The target was ribosome hibernation promoting factor from a Saprospiraceae bacterium: MKININTVHFTADGKLRDHISEKLNKLVKFYDKLLGVEVFLKLENSGQVKDKIVELEAKLPGKTIFASATDKTFESSLDQAHEIIVRQLKRNKEKLKQAS

The starting antibody Fv, numbered sequentially along each chain: VH: QVQLTESGPGLVAPSQSLSITCTVSGFSLTSNVVHWVRQPPGKGLEWLVVIFTRGSKSYNSALKSRLSISKDNSKSQVFLKMNSLQTDDTAMYYCARDFPLDYWGQGTTLTVSS VL: DIELTQSPATLSVTPGDSVSLSCRASQSLLKQLHWYQQKSHESPRLLIKYISKLVSGIPSRFSGSGSGTDFTLSINSVETEDFGMYFCQQGFDTEYTFGGGTKLEIK

This is the structural model for those sequences.
Amino acid sequence: MKININTVHFTADGKLRDHISEKLNKLVKFYDKLLGVEVFLKLENSGQVKDKIVELEAKLPGKTIFASATDKTFESSLDQAHEIIVRQLKRNKEKLKQAS
Amino acid sequence: QVQLTESGPGLVAPSQSLSITCTVSGFSLTSNVVHWVRQPPGKGLEWLVVIFTRGSKSYNSALKSRLSISKDNSKSQVFLKMNSLQTDDTAMYYCARDFPLDYWGQGTTLTVSS
Amino acid sequence: DIELTQSPATLSVTPGDSVSLSCRASQSLLKQLHWYQQKSHESPRLLIKYISKLVSGIPSRFSGSGSGTDFTLSINSVETEDFGMYFCQQGFDTEYTFGGGTKLEIK
């Protein structure tokens, strides 16, 4: 499965990038036809306490699902976005069973 | 500064097609997504479609058979097409950025009438 | 599809009143609930994201709360500039939906 990590207007360290890749590679256990994930790491530009945004575009055969979360660390935002993706993958797997 | 600007035909006859363009500045279509949302006069907001950074799409299922979206990253433009227009497609059409929709264009009015 | 039901449809108040606007979802949203304000003849603007996170530049008299399926937008001491439409939106599913809106109008 292909994982691309994109940073917007900052540089993410290798430890964070490795953590993201390791966590997202496990998503195939929820849907083995997952083709890849585009990850966008962003900082809150509103001037508040430095919030960290994680956006996940997960590619399935014939569709894309998306999740976004914002929290005080990229790790926490990733955990929240990951939970949303897992929930969406399970819903899509159930919909495919019912449509077939 | 982030800006989105819609442009379209204004008036279109029933059964014809809508083509509208969203021109963006202050951000890249390679790292941001763009949605289309419409609002009939005096009514609420209806989400239509999103185009993701890599060009995949998600549609309002009720309208999917009539909708088409594309973009040109290098021109900073997103294109909406809608076929088989009827009078109830009369609305303000907005483009908006990201999740949640943090920046909106000013909108372009479409009137579907003879 | 995830349905969002906003109530009341219209809320008539005097400037200085404190008000609450309701949004109810047909399923849990995992914090993916956002609020928009639309003044007359203007585009919507993002007001609150992820239930309770106030967008920069939005006055502190606005706040959001709720969990699961029940969400509230609160305005403490309504000002004349606050009259208009308020919409909730779910961001959990990739077929995004808005609530029907609440009109906040002067009594």
């Amino acid at each position: 499965m292909k994982i691309n990590i994109n940073t917007v207007h900052f540089t993410a360290d290798g430890k964070l990038r490795d953590h993201i890749s390791e966590k997202l590679n496990k998503l195939v256990k929820f849907y083995d036809k997952l083709l890849g994930v585009e990850v966008f790491l962003k900082l809150e530009n509103s001037g508040q306490v430095k919030d960290k945004i994680v956006e996940l575009e997960a590619k399935l055969p014939g569709k894309t699902i998306f999740a976004s979360a914002t929290d005080k660390t990229f790790e926490s935002s990733l955990d929240q976005a990951h939970e949303i993706i897992v929930r969406q993958l399970k819903r899509n797997k159930e919909k495919l069973k019912q449509a077939s | 500064q982030v800006q989105l600007t819609e442009s379209g035909p204004g008036l279109v006859a029933p059964s014809q097609s809508l083509s509208i363009t969203c021109t963006v500045s202050g951000f890249s279509l390679t790292s941001n997504v763009v949605h289309w949302v419409r609002q009939p006069p005096g009514k609420g907001l209806e989400w239509l479609v999103v185009i993701f950074t890599r060009g995949s799409k998600s549609y309002n299922s009720a309208l999917k058979s009539r909708l088409s979206i594309s973009k040109d990253n290098s021109k900073s433009q997103v294109f909406l097409k809608m076929n088989s227009l009827q009078t109830d497609d009369t609305a303000m059409y907005y483009c908006a950025r990201d999740f949640p929709l943090d920046y909106w264009g000013q909108g372009t009015t479409l009137t579907v009438s003879s | 599809d995830i349905e969002l039901t906003q109530s009341p449809a219209t809320l008539s108040v005097t400037p200085g009143d404190s008000v609450s606007l309701s949004c109810r979802a047909s399923q849990s949203l995992l914090k993916q609930l956002h609020w928009y304000q639309q003044k007359s003849h203007e585009s919507p603007r993002l007001l609150i994201k992820y239930i309770s996170k106030l967008v920069s530049g939005i006055p502190s008299r606005f706040s959001g709360s709720g969990s699961g399926t029940d969400f509230t937008l609160s305005i403490n001491s309504v000002e004349t500039e606050d009259f208009g439409m308020y919409f909730c939106q779910q961001g959990f599913d990739t077929e995004y939906t808005f609530g029907g809106g609440t009109k906040l109008e002067i009594k």

Every structure and binding outcome described here was computed, and none was measured by experiment.

The first mutant changed VH aspartate 98 to glutamine and VL glycine 91 to serine, and predicted affinity stayed about level. In CDR-H3, Asp98 had paired with target Lys42 while lying near the like-charged Glu55. Glutamine traded both attraction and repulsion for a hydrogen bond to Glu55, perhaps an even exchange. VL Ser91 made no lasting contact, and the starting design remained the incumbent.

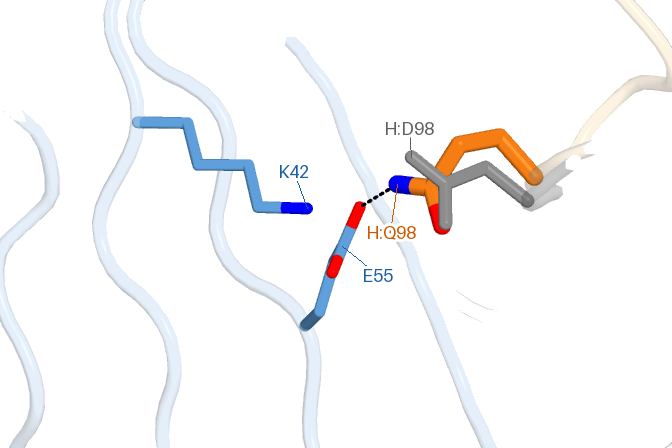
VH aspartate 98 to glutamine beside target Lys42 and Glu55, with the old side chain gray, the new one orange and target residues blue. Here and below, any dashes link polar atoms that lie close in one sampled model; a bond that most other predictions lack is treated as absent in the text.

Mutating VH serine 31 to threonine improved the modelled interface. This CDR-H1 residue kept its backbone hydrogen bond to target Lys42 and its contact with Phe40, and now also reached Val8. The added methyl group probably covered more of that hydrophobic patch on the target's strands. The mutant became the incumbent.

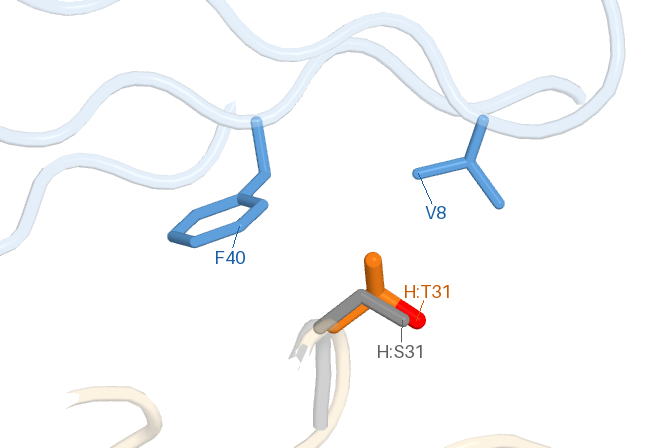
VH serine 31 to threonine, with target Val8 and Phe40.

With VL leucine 30 to arginine and VL tyrosine 50 to histidine, predicted affinity was far lower. Leu30 in CDR-L1 had rested against target helix residues Glu83, Ile84 and Arg87, whereas arginine brought a like charge up to Arg87. In CDR-L2, His50 still touched target Ser68 but lost tyrosine's hydrogen bonds to it and the packing against Ala69 and Thr70. The pose shifted, and either mutation could have been responsible.

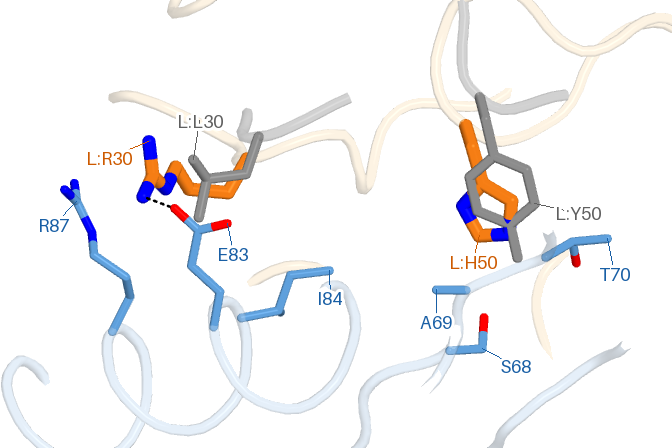
VL leucine 30 to arginine and tyrosine 50 to histidine, with target Ser68, Ala69, Thr70, Glu83, Ile84 and Arg87.

Changing VH threonine 31 to serine along with VL serine 56 to lysine was predicted to diminish binding. Ser31 kept its backbone bond but lost contact with target Val8 and Phe40, while Lys56 in CDR-L2 gave up the contact with target Ser46. Given threonine's earlier advantage, the reversion plausibly contributed.

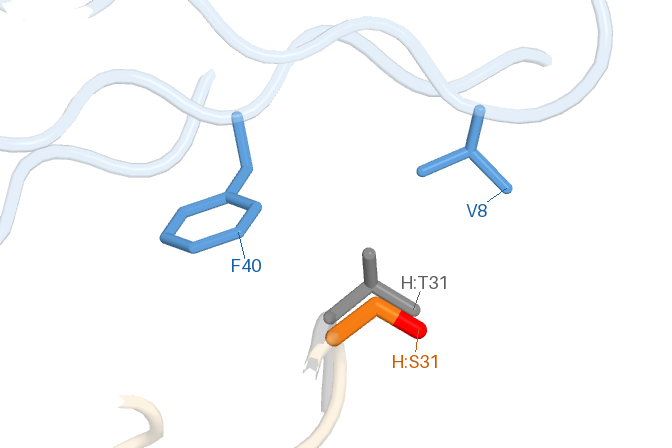
VH threonine 31 to serine, with target Val8 and Phe40.

The next mutant combined VL lysine 49 to asparagine with VL tyrosine 50 to serine, and the modelled interface deteriorated sharply. The framework lysine had formed a salt bridge with target Glu44, and the tyrosine had covered target residues 68 to 70. Removing both may have left VL poorly anchored, but the mutant could not be placed reliably, so its contacts were unknown.

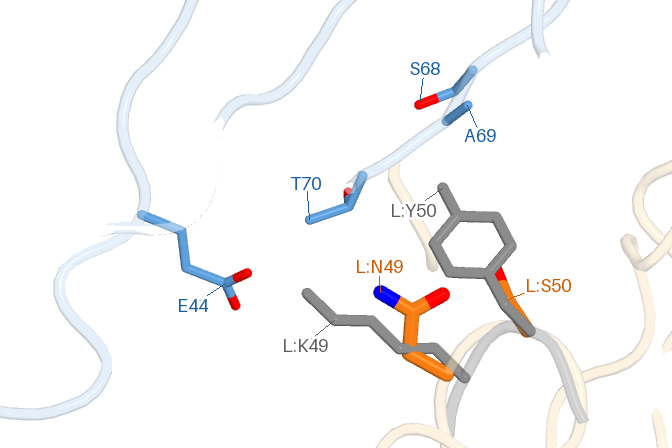
VL lysine 49 to asparagine and tyrosine 50 to serine, laid onto the incumbent's pose beside target Glu44, Ser68, Ala69 and Thr70.

VH threonine 30 to proline with VH aspartate 98 to glycine left predicted affinity essentially unchanged. Either residue at VH 30 only grazed target Phe40. Glycine removed both the salt bridge to target Lys42 and the charge near Glu55, while VH Asn32 gained a possibly compensating hydrogen bond to Lys42. The incumbent stayed.

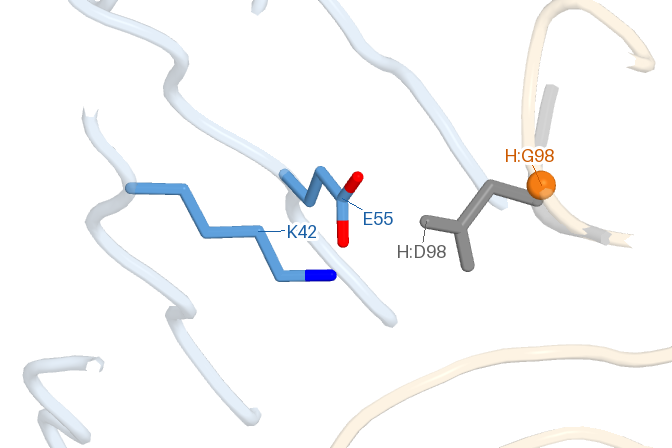
VH aspartate 98 to glycine, with target Lys42 and Glu55.

After VH phenylalanine 52 to isoleucine and VL threonine 94 to proline, the modelled interface deteriorated. The CDR-H2 ring had spanned target Glu57, Thr64 and Phe66, and the smaller isoleucine missed Thr64. In CDR-L3, proline touched target Phe66 in place of Ile65. New packing by VH Val50 and Ser56 apparently did not make up for packing lost at VH Thr31, VH Thr53 and VL Tyr50.

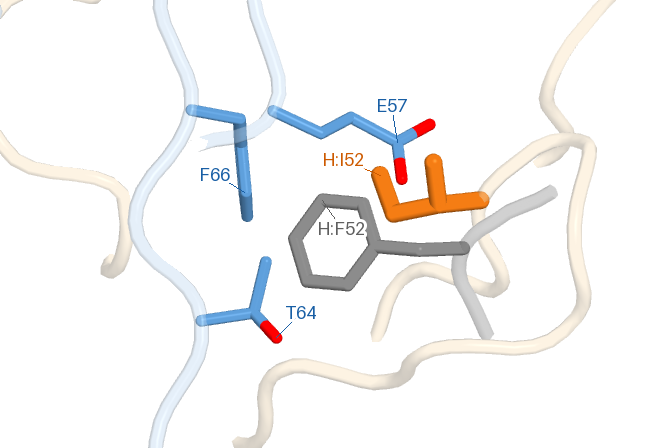
VH phenylalanine 52 to isoleucine, with target Glu57, Thr64 and Phe66.

On its own, VL tyrosine 50 to leucine lowered predicted affinity. Leucine reached target Thr70 but neither Ser68 nor Ala69, and VL Lys53 lost its salt bridge to target Asp51. A branched aliphatic group seemed a poor substitute for a broad ring along this strand.

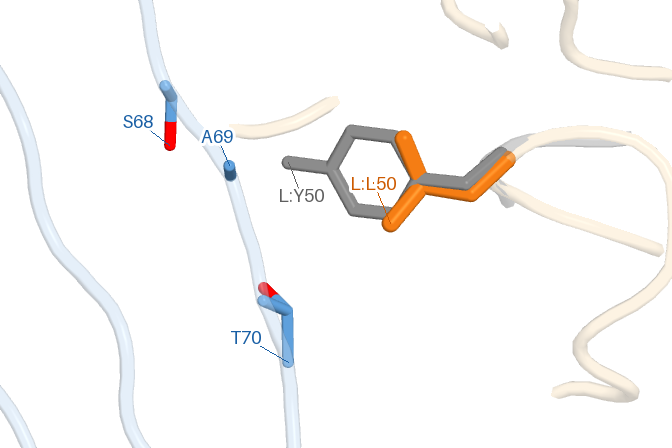
VL tyrosine 50 to leucine, with target Ser68, Ala69 and Thr70.

Pairing VH aspartate 98 to glycine with VL tyrosine 96 to leucine was predicted to boost binding. Again the acid near target Glu55 disappeared and VH Asn32 bonded to target Lys42. Tyr96 in CDR-L3 had only brushed target Phe66, and leucine made no persistent contact. The contacts did not explain why this pair outperformed the earlier glycine mutant. Both mutations were carried forward.

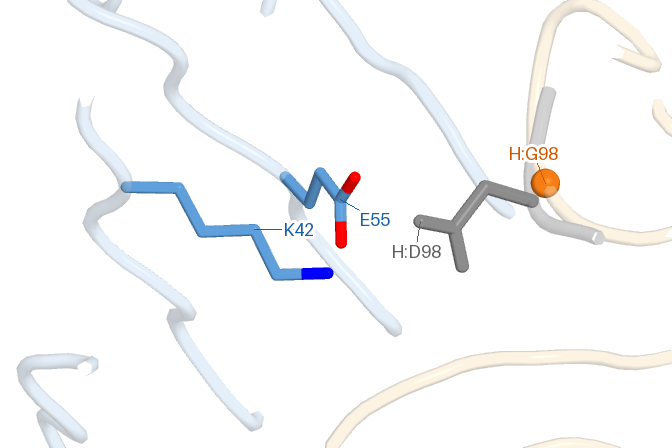
VH aspartate 98 to glycine, beside target Lys42 and Glu55.

VH threonine 53 to tyrosine and VL threonine 94 to histidine together gave much lower predicted affinity. In CDR-H2, Thr53 had hydrogen-bonded to target Glu57 through backbone and side chain; tyrosine bonded to Lys42 and Glu55 instead, and the bonds from VH Asn32 and Ser56 were lost. His94 gave up threonine's contact with target Ile65 and its bond to the Phe66 backbone. Either site may have been too tight for a ring.

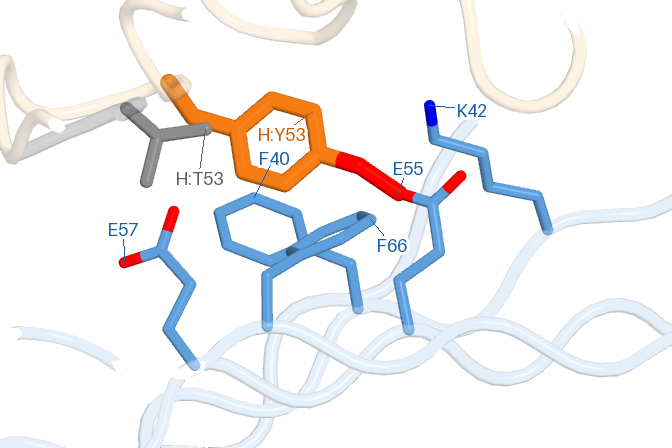
VH threonine 53 to tyrosine, with target Phe40, Lys42, Glu55, Glu57 and Phe66.

The modelled interface held steady with VH threonine 31 to aspartate and VL aspartate 93 to serine. Asp31 preserved threonine's contacts with target Val8, Phe40 and Lys42. Ser93 lost the CDR-L3 salt bridge to target Arg91, suggesting that it was dispensable in this combination. Neither mutation was kept.

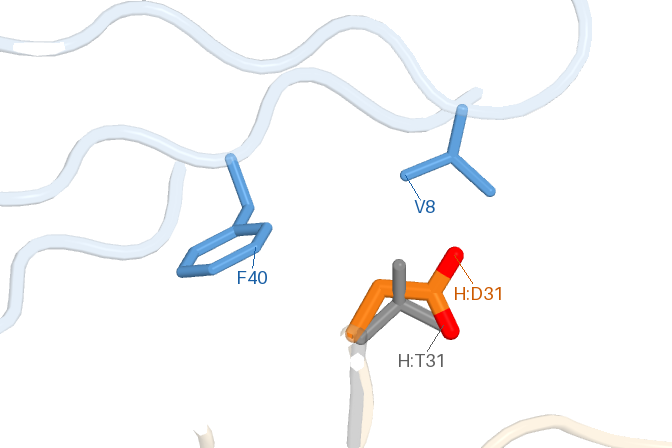
VH threonine 31 to aspartate, with target Val8 and Phe40.

VL tyrosine 50 to phenylalanine made little difference to predicted affinity. The hydrogen bond to target Ser68 disappeared, but the ring lay against Ser68, Ala69 and Thr70. Taken with the leucine result, this implied that the ring mattered more than the hydroxyl. The incumbent retained tyrosine.

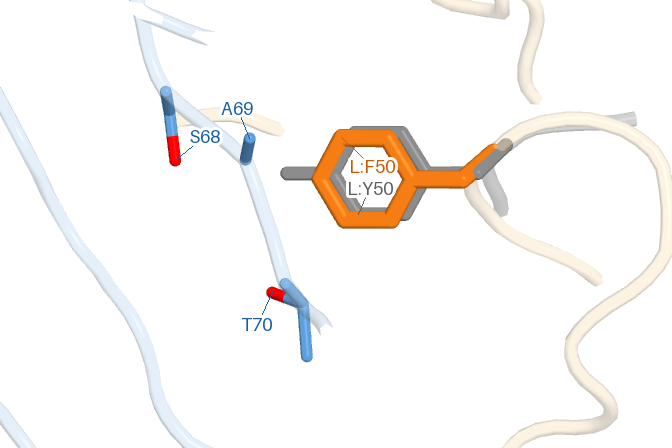
VL tyrosine 50 to phenylalanine, with target Ser68, Ala69 and Thr70.

Predicted affinity was lower for VL leucine 30 to glutamate with VL lysine 49 to tyrosine. Glu30 gained a salt bridge to target Arg87 but sat near Glu83 and lost Ile84. Because this helix face carries both charges, either charge at VL 30 may meet repulsion. Tyr49 also forfeited the salt bridge to target Glu44, so the cost could not be assigned to one mutation.

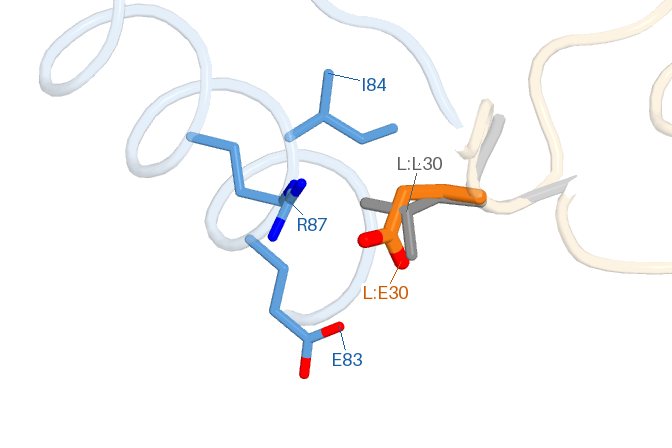
VL leucine 30 to glutamate, with target Glu83, Ile84 and Arg87.

Combining VH asparagine 32 to lysine with VL threonine 94 to serine was predicted to diminish binding greatly. Lys32 replaced a hydrogen bond to target Lys42 with a like charge, and VH Thr31 and Thr53 lost their packing on the target's Val8 and Phe40 patch. Ser94 kept the bond to the target Phe66 backbone but lost Ile65 and Gln88. Repulsion and reduced packing may both have contributed.

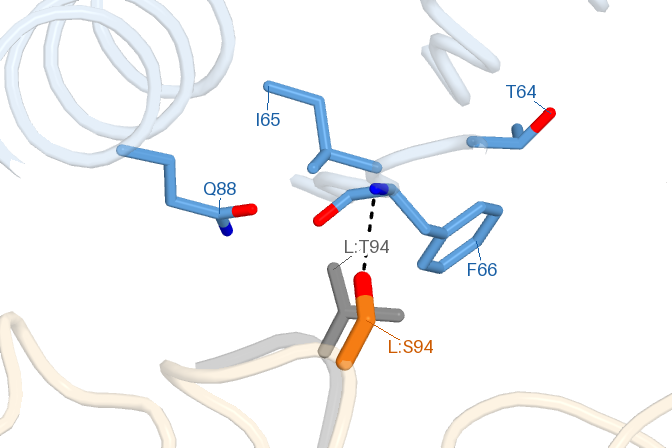
VL threonine 94 to serine, with target Thr64, Ile65, Phe66 and Gln88.

With VL leucine 54 to serine and VL valine 55 to isoleucine, predicted binding was much the same. Neither CDR-L2 position engaged the target steadily before or after, and the incumbent stood.

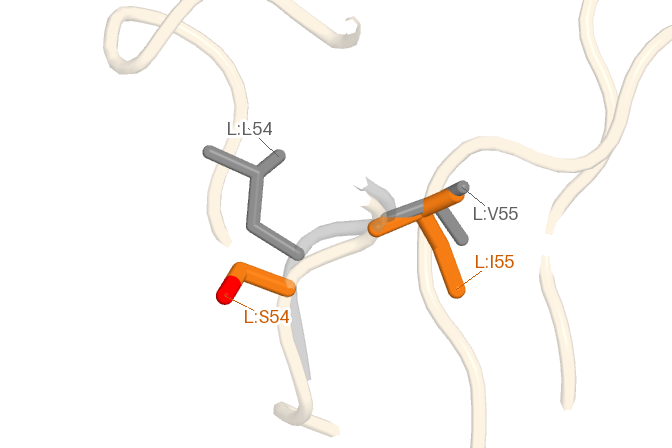
VL leucine 54 to serine and valine 55 to isoleucine, with no target residue near enough to draw.

VH lysine 57 to glycine, made with VL phenylalanine 92 to valine, improved the modelled interface. In CDR-L3, valine lost target Ile84 but kept the Arg87 contact and the backbone bond to Gln88. Target Arg87 parted from VL Leu30 and gained hydrogen bonds with VL Gln27 and the VL Ser28 backbone, perhaps because the smaller side chain left it room. VH 57 had no lasting target contact in either form, though an indirect effect on CDR-H2 remained possible. Both mutations entered the incumbent.

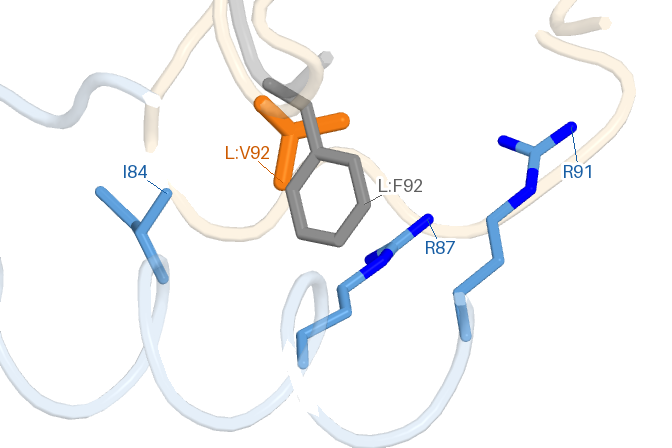
VL phenylalanine 92 to valine, with target Ile84, Arg87 and Arg91.

Predicted affinity scarcely moved on mutating VH arginine 54 to threonine. This CDR-H2 position still touched target Glu38 but lost its salt bridge, which may have added little, as is common for ion pairs open to water. Arginine was retained.

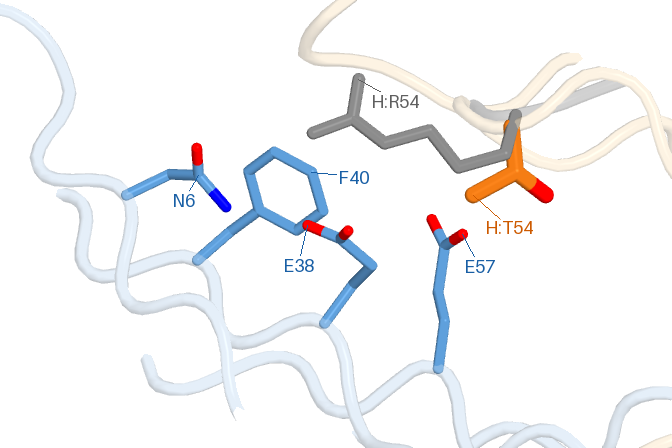
VH arginine 54 to threonine, with target Asn6, Glu38, Phe40 and Glu57.

VH threonine 31 to asparagine gave a comparable modelled interface and was not adopted. Asparagine lost target Phe40 but kept Val8 and the backbone bond to Lys42. Threonine, aspartate and asparagine all reached Val8 while serine did not, pointing to that contact as the useful one.

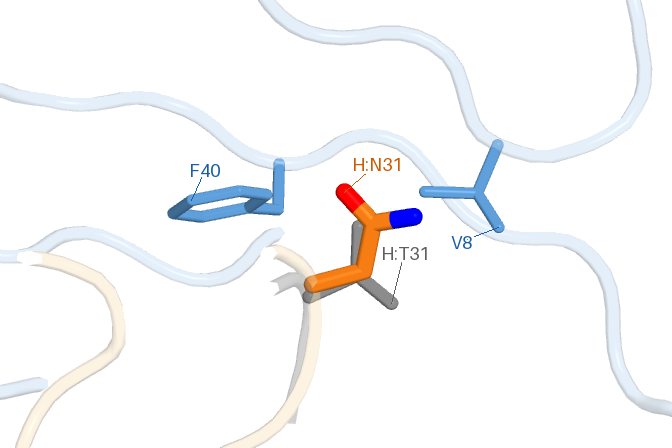
VH threonine 31 to asparagine, with target Val8 and Phe40.

The best design overall carried VH Thr31, Gly57 and Gly98 with VL Val92 and Leu96, and had a confidently modelled interface and far higher predicted affinity than the start: VH: QVQLTESGPGLVAPSQSLSITCTVSGFSLTTNVVHWVRQPPGKGLEWLVVIFTRGSGSYNSALKSRLSISKDNSKSQVFLKMNSLQTDDTAMYYCARGFPLDYWGQGTTLTVSS VL: DIELTQSPATLSVTPGDSVSLSCRASQSLLKQLHWYQQKSHESPRLLIKYISKLVSGIPSRFSGSGSGTDFTLSINSVETEDFGMYFCQQGVDTELTFGGGTKLEIK

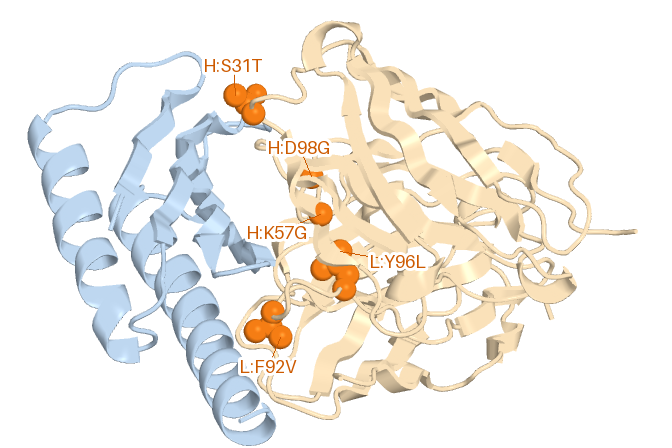
The final complex, with the target pale blue, the binder pale orange and side chains that differ from the start as orange spheres.

Along the target's strands, the predictions favored a VH 31 side chain large enough to reach target Val8, and a neutral hydrogen-bonding partner for target Lys42 at VH 32, a bond seen when VH 98 was glycine. They also favored a six-membered aromatic ring at VL 50 over target residues 68 to 70. Paired mutations gave less certain support for an aromatic at VH 52, compact threonines at VH 53 and VL 94, and a positive charge at VL 49 facing target Glu44. Against the helix, they suggested an uncharged, hydrophobic VL 30 and a small VL 92, with CDR-L1 hydrogen-bonding to target Arg87.

The salt bridges from VH 54 and VL 93 and the hydroxyl of VL Tyr50 appeared optional. The predictions argued against like charges beside target Lys42, Glu83 or Arg87, bulky rings at VH 53 or VL 94, and above all disturbing VL 49 and 50 together or trading away the ring at VL 50.